# Tuning a minibinder against an XRE-family regulator

A glycine, with no side chain to cover its backbone, sits in a loop at one edge of this binding site. From there the surface runs across several helices, mixing hydrophobic patches with glutamates. The target is a putative XRE-family transcriptional regulator from Parvibaculum lavamentivorans, possibly a single domain of it, and the binder is a 94-residue, four-helix miniprotein.

Target sequence: MQEGNGKSLIEAVRARKRELGISQLSLAKRLGVSQGHLSKVLSKKALVSDKINGRMLKFLERIEEGEHVTTDQLEQEILSALRESPTFRTLVISALEMHKKA

Starting binder: SRAARLFVVGAAFLLALMTKEPEVREKFLKIARKALAMGEEFTAESGRRLLRELAEAVEKIKDPKERELLRGVVKKAEELHRQIEEREAAEAAS

A model of the two together, with the target as the first chain:
């Protein structure tokens, strides 16, 4: 059933790439292939090696993990943003100023 | 781009804290989780796409005063994200 699994896996990778707005270049780098090779894989014009297949599975697994982060983990990310991103601190200040005027 | 990812996660969560509408809050939280899920694959293009999704979610706000407030926050976020892009482009060129 490698053929059926291959089509299902490719479709899942395409769906997640589209949903998250990941560029073809970025995905190619993650999978260790050229953009041209990735294009052939995604259009089903090239076979998927076991190595690339494994990398696709890891890509999907990592996305699933990120989508299930807890609220506590998300709160830690915003604290990191406050500490590490002057640009985000500027946004927070701007939002507070806008809120006061409303 | 770690800087862009961190900024977009923060922006999405800030909007989630600011809205009084639970359905819209969940849209903002979903976008924050998308940014986290992208990890090292997060690019400037990723940031622009997710900020567009935040703008679209703001348009679902029913309260017109809240909607206008949060439109302003998203517009500022888009401006600041462009500054991140510009700094990274300048650093790559040096």
């Amino acid at each position: 059933m490698q053929e059926g699994n291959g089509k299902s896996l490719i479709e899942a990778v395409r769906a997640r790439k589209r949903e998250l707005g990941i560029s073809q270049l970025s995905l190619a780098k993650r999978l260790g292939v050229s953009q041209g090779h990735l294009s052939k894989v995604l259009s089903k014009k090239a076979l998927v090696s076991d190595k690339i297949n494994g990398r696709m599975l890891k890509f999907l697994e990592r996305i699933e993990e990120g989508e299930h982060v807890t609220t506590d983990q998300l709160e830690q990310e915003i604290l990191s943003a406050l500490r590490e991103s002057p640009t985000f601190r500027t946004l927070v200040i701007s939002a507070l100023e806008m809120h006061k005027k409303a | 781009s770690r800087a862009a990812r961190l900024f977009v996660v923060g922006a999405a969560f800030l909007l989630a804290l600011m809205t009084k509408e639970p359905e819209v809050r969940e849209k903002f939280l979903k976008i924050a989780r998308k940014a986290l899920a992208m990890g090292e694959e997060f690019t400037a293009e990723s940031g622009r796409r997710l900020l567009r999704e935040l703008a679209e979610a703001v348009e679902k706000i029913k309260d017109p005063k809240e909607r206008e407030l949060l439109r302003g926050v998203v517009k500022k976020a888009e401006e600041l994200h462009r500054q991140i892009e510009e700094r990274e482009a300048a650093e790559a060129a040096s």

Every structure and every effect on binding described here was computed from a model of the interface, and none was measured. In each round, a script mutated the best binder so far, and the result was compared with that running best.

## Round 1: R49→K + G72→R

The binder's R49, on helix 3, lay against that loop glycine, the target's G21, while G72 on helix 4 only grazed the target's M98. The pair scored level with the starting design and was dropped. K49 kept the glycine contact, and R72 reached M98 to no apparent benefit.

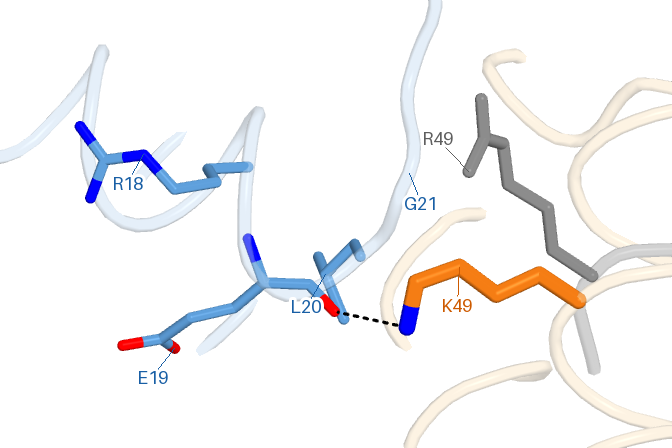
R49→K near the target's L20 and G21, with the old side chain in gray, the new one in orange and target residues in blue. Only one of the repeated predictions is pictured each time, with dashes for its possible hydrogen bonds; the text goes by what most predictions agree on, which may be fewer bonds.

## Round 2: M38→I + R49→K

M38, on binder helix 2, rested on the target's L20 and I22, and R49 met the target's G21. This combination was predicted to stabilize the complex and became the running best.

Both new side chains kept the same partners. Nearby, the binder's T43 gained a hydrogen bond to the G21 backbone, and its E41 and E45 reached the target's S26 and G21, respectively. A compact, branched isoleucine may seat this region better than a flexible methionine, though this round alone could not separate the mutations.

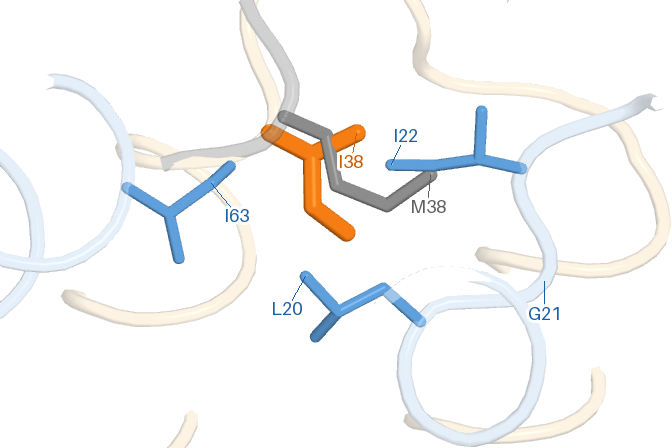
M38→I beside the target's L20, G21, I22 and I63.

## Round 3: F13→I

On binder helix 1, F13 covered the target's L74 and I78. Isoleucine made no clear difference to the ranking and was not kept. It touched the same residues, suggesting that this hydrophobic patch did not require an aromatic ring.

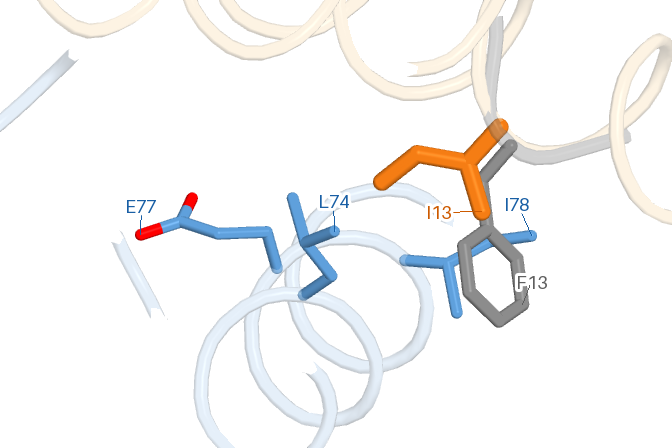
F13→I with the target's L74, E77 and I78.

## Round 4: I84→V

I84, on binder helix 4, leaned on the target's T87. The valine version was an equally good predicted binder, so isoleucine stayed. The shorter side chain still reached T87, and the missing carbon apparently mattered little.

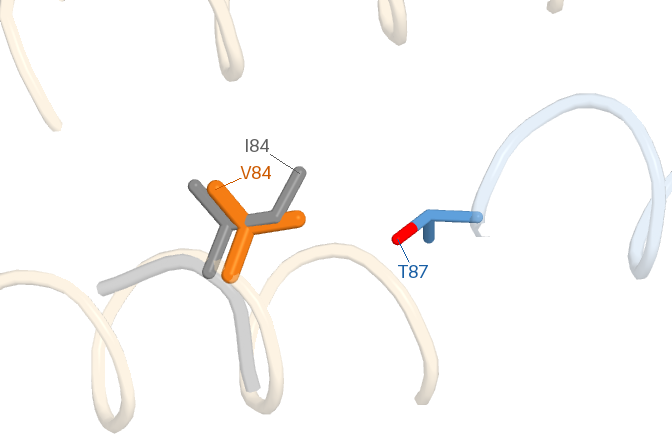
I84→V next to the target's T87.

## Round 5: I38→E

The binder's I38 sat against the target's L20 and I22. Glutamate there was a predicted loss. E38 held on to I22 but not L20, and the salt bridge from the binder's K34 to the target's E19 disappeared. A carboxylate is costly to pull out of water, and these hydrocarbon neighbors probably offered little in return.

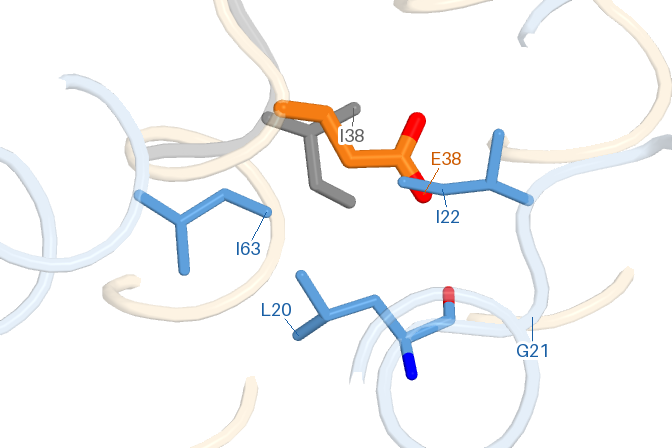
I38→E among the target's L20, G21, I22 and I63.

## Round 6: S46→T + L80→I

S46, on binder helix 3, hydrogen-bonded to the backbone of the target's L20 and G21. L80, on helix 4, touched the target's T87, T90 and L91. The double mutant ranked lower than the running best.

I80 kept its partners, but T46 bonded only to G21, and the binder's T43 lost its own bond to that glycine. Threonine's extra methyl may have crowded the loop, although the isoleucine could also have contributed.

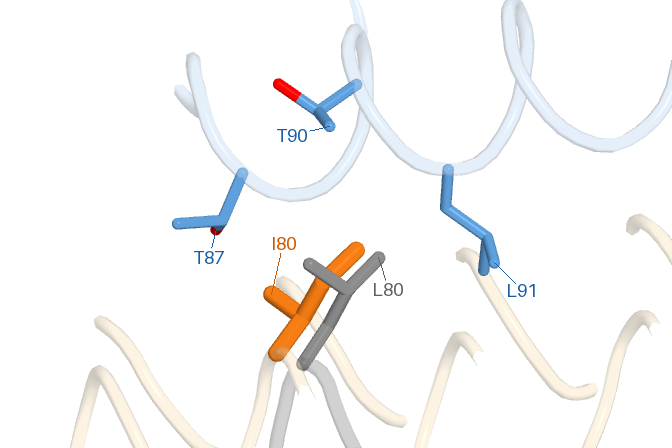
L80→I facing the target's T87, T90 and L91.

## Round 7: G72→I + R87→K

Both binder positions, on helix 4, made only glancing contact: G72 with the target's M98, and R87 with the target's T87. The prediction hardly moved, and neither mutation was retained. I72 settled against M98, while K87 had no lasting partner. As in round 1, reaching M98 brought no evident reward.

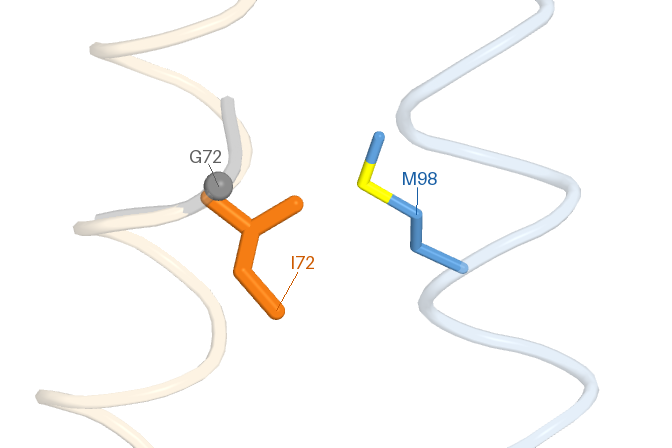
G72→I beside the target's M98.

## Round 8: A37→F + L69→Y

A37, on binder helix 2, nestled against the target's I63, G66 and E67. L69, on helix 4, met the target's M98 and H99. Together, the aromatic replacements were predicted to destabilize the complex.

F37 contacted the target's L20, F59 and I63 instead, with a backbone hydrogen bond to R30. Y69 added a bond to the target's A95 backbone. Meanwhile, the binder's T43 and E45 lost their interactions with the target's G21. The added bulk may have disturbed the fit, but neither ring could be singled out.

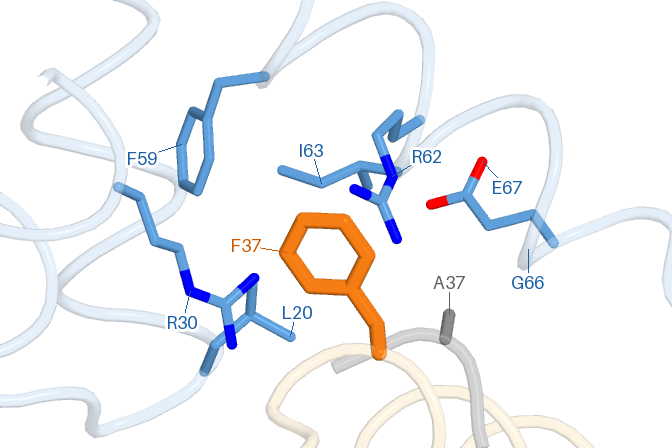
A37→F amid the target's L20, R30, F59, I63, G66 and E67.

## Round 9: G10→L + F13→D

On binder helix 1, G10 brushed the target's I78, A81 and F88, while F13 lay over L74 and I78. The result was a large predicted loss.

The binder shifted on the target. L10 pressed against A81 and F88, D13 ended up near the target's similarly charged E77, and the salt bridge from the binder's R2 to the target's E84 broke. Crowding at position 10, a negative charge on a hydrophobic patch, or both could have been responsible.

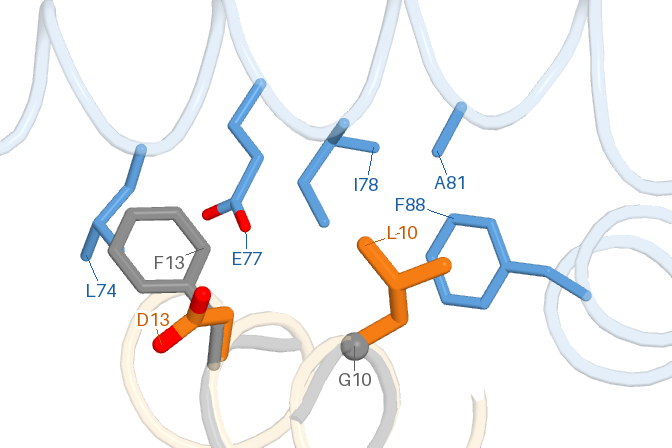
G10→L + F13→D near the target's L74, E77, I78, A81 and F88, with the old binder overlaid on the new pose.

## Round 10: I38→M

This mutation restored the binder's original methionine where I38 contacted the target's L20 and I22, leaving K49 in place. It scored below the running best.

M38 touched the same pair, but the binder's K34 lost its salt bridge to the target's E19, and E45 left the target's G21. With position 38 isolated, isoleucine looked like the source of the round 2 gain, probably through its shape, since both residues are hydrophobic.

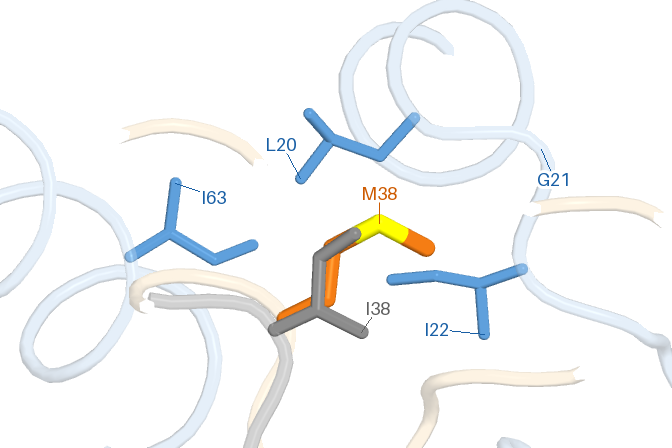
I38→M alongside the target's L20, G21, I22 and I63.

## Round 11: T43→S

T43, in a binder loop, hydrogen-bonded to the target's G21 backbone and touched its S23. Serine made a better predicted binder and was carried forward. S43 preserved the hydrogen bond and gave up the S23 contact. The contacts did not explain the gain, though a smaller side chain may have fitted more easily.

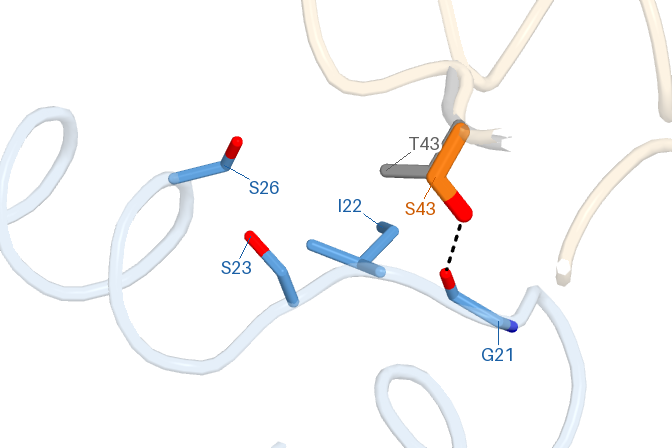
T43→S by the target's G21, I22, S23 and S26.

## Round 12: V9→F + I38→F

V9, on binder helix 1, skimmed the target's L74, E77 and I78, and I38 rested on L20 and I22. With phenylalanine at both positions, the design ranked far lower.

F9 engaged its neighbors more closely, but the binder's A32 and L36 came away from L74. F38 lost L20 while its backbone bonded to the target's R30, and the salt bridge to the target's E19 vanished again. Either ring may have been too bulky.

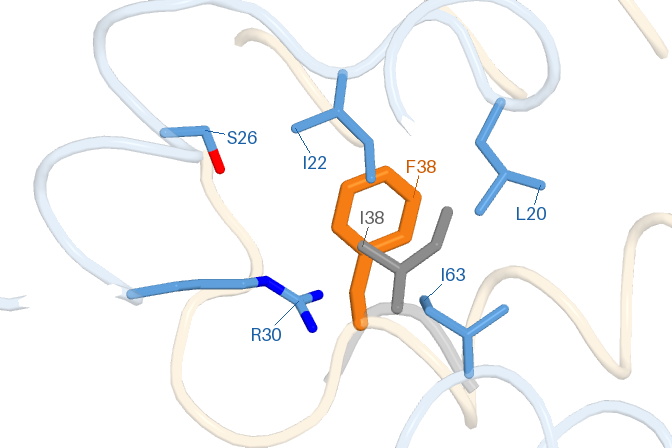
I38→F with the target's L20, I22, S26, R30 and I63.

## Round 13: F13→Y

The binder's F13 still lay across the target's L74 and I78. Tyrosine scored about the same and was set aside. Its ring covered the same patch, and its hydroxyl found no steady hydrogen bond to the target, so it seemed to act much like phenylalanine.

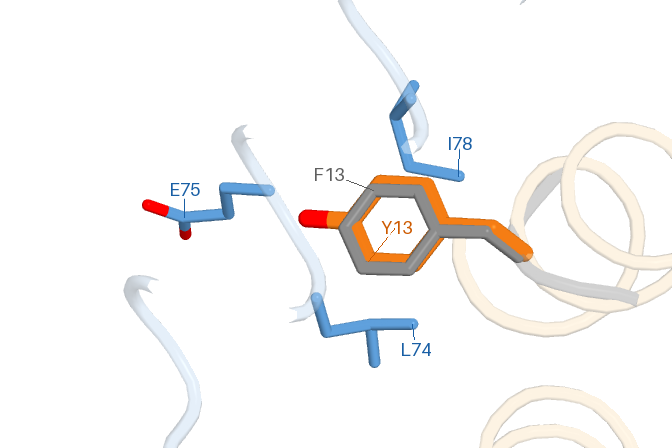
F13→Y near the target's L74, E75 and I78.

## Round 14: L6→K + K76→F

L6, on binder helix 1, contacted the target's S80, A81 and E84. K76, on helix 4, ran along the target's L91 and S94. The pair was predicted to leave stability essentially unchanged and was not adopted.

K6 formed a hydrogen bond to S80 and a salt bridge to E84, and F76 added the target's T90 to its neighbors. Water competes for polar partners, which may have limited their value, or the mutations may have offset each other.

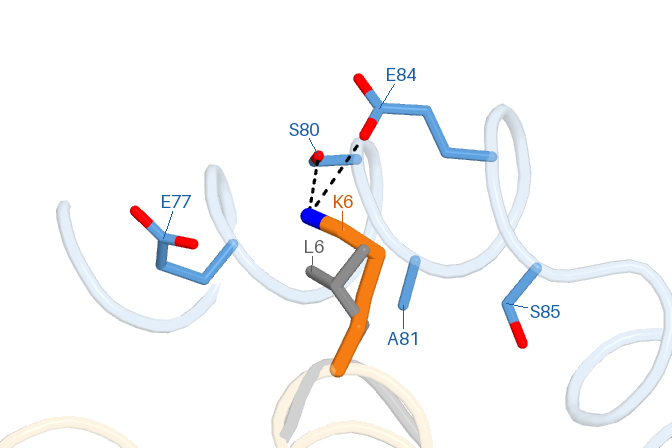
L6→K beside the target's E77, S80, A81, E84 and S85.

## Round 15: L14→W + R33→H

L14, on binder helix 1, touched the target's L91 and V92. R33, on helix 2, lay along the target's E67 and V69 and hydrogen-bonded to the V69 backbone. This variant was a much poorer predicted binder.

W14 spread over the target's I78, F88, V92, A95 and L96, while the shorter H33 bonded to the target's G66 backbone instead of V69. The binder's A32 and L36 again lost the target's L74. Tryptophan may have wedged the surfaces apart, or arginine's reach may have been missed.

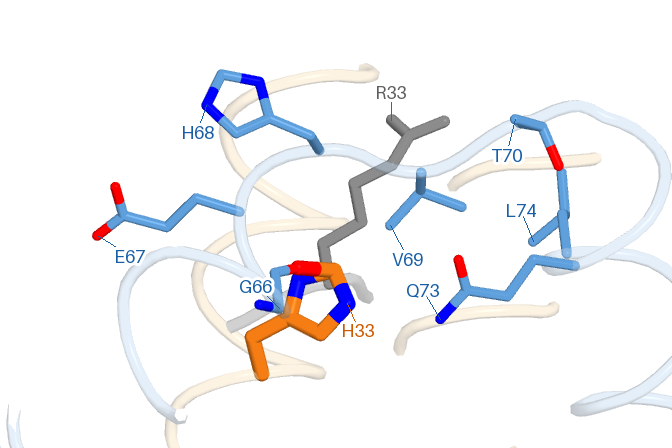
R33→H near the target's G66, E67, V69 and L74.

## Round 16: F13→Y + E41→L

The binder's F13 covered the target's L74 and I78. Its loop residue E41 touched the target's I22 and S26 and formed a salt bridge with R30. The pair brought a predicted gain and became the running best.

L41 gave up the salt bridge but nestled among I22, S26, R30 and the target's F59. Y13 now hydrogen-bonded to the target's E75. Since tyrosine alone had been neutral, leucine was the likelier driver, plausibly because this partly hydrophobic niche suited it better than a charge. The two may also have cooperated.

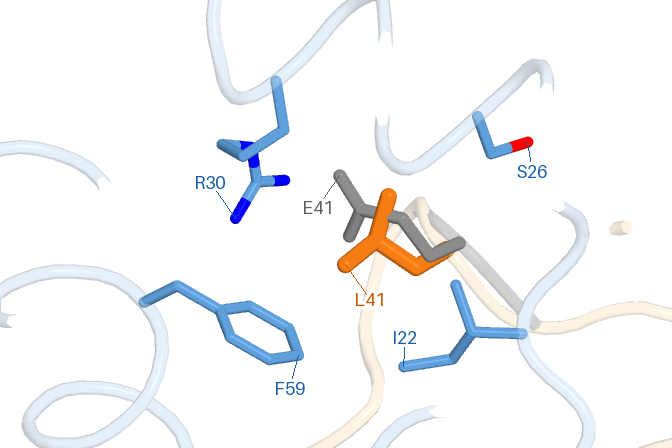
E41→L among the target's I22, S26, R30 and F59.

## Round 17: A37→L + L69→M

The binder's A37 sat against the target's I63, G66 and E67, and its L69 against M98 and H99. The design scored far below the running best.

Both replacements kept their neighbors, but the binder's Y13 and R33 lost their hydrogen bonds to the target's E75 and V69, respectively. Together with round 8, this suggested little spare room at position 37, although position 69 changed both times.

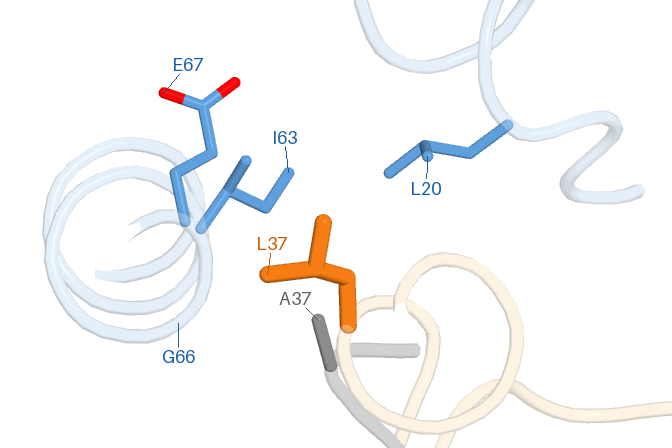
A37→L against the target's L20, I63, G66 and E67.

## The final design

The overall best came from round 16 and carried F13→Y + M38→I + E41→L + T43→S + R49→K. It ranked far higher than the starting binder, and its interface was predicted with confidence.

Final binder: SRAARLFVVGAAYLLALMTKEPEVREKFLKIARKALAIGELFSAESGRKLLRELAEAVEKIKDPKERELLRGVVKKAEELHRQIEEREAAEAAS

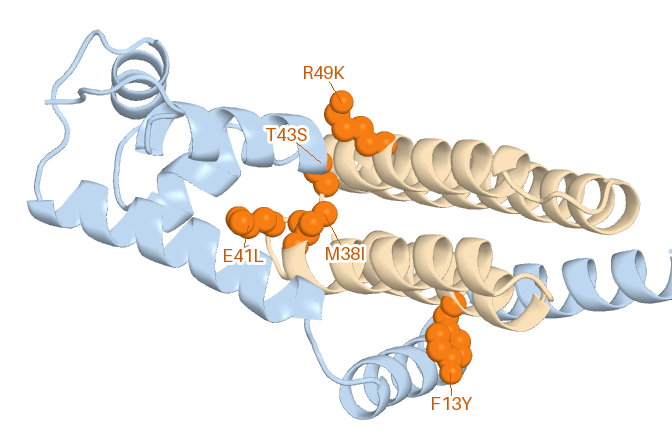
The final complex, with the target in pale blue, the binder in pale orange and the side chains that differ from the start as orange spheres.

## What this target wants from a binder

The predictions favored a close fit around the target's L20, G21 and I22. That meant isoleucine at binder position 38, leucine at 41 reaching toward the target's F59, and small serines at 43 and 46 bonding to the loop's backbone.

Elsewhere, the modelled interface rested on hydrophobic side chains. Binder position 13 accepted phenylalanine, isoleucine or tyrosine over the target's L74 and I78, while the binder's F7, L14 and L80 surrounded the target's L91. The binder's R2, R5 and K34 paired with the target's E84, E77 and E19, respectively, and its R33 held the target's V69 backbone.

The predictions argued against glutamate or methionine at binder position 38. Less certainly, because these came in pairs, they disfavored aspartate at 13, histidine at 33 and extra bulk at 9, 10, 14, 37 or 38. They favored side chains that suited the space available over ones that merely touched more of the target.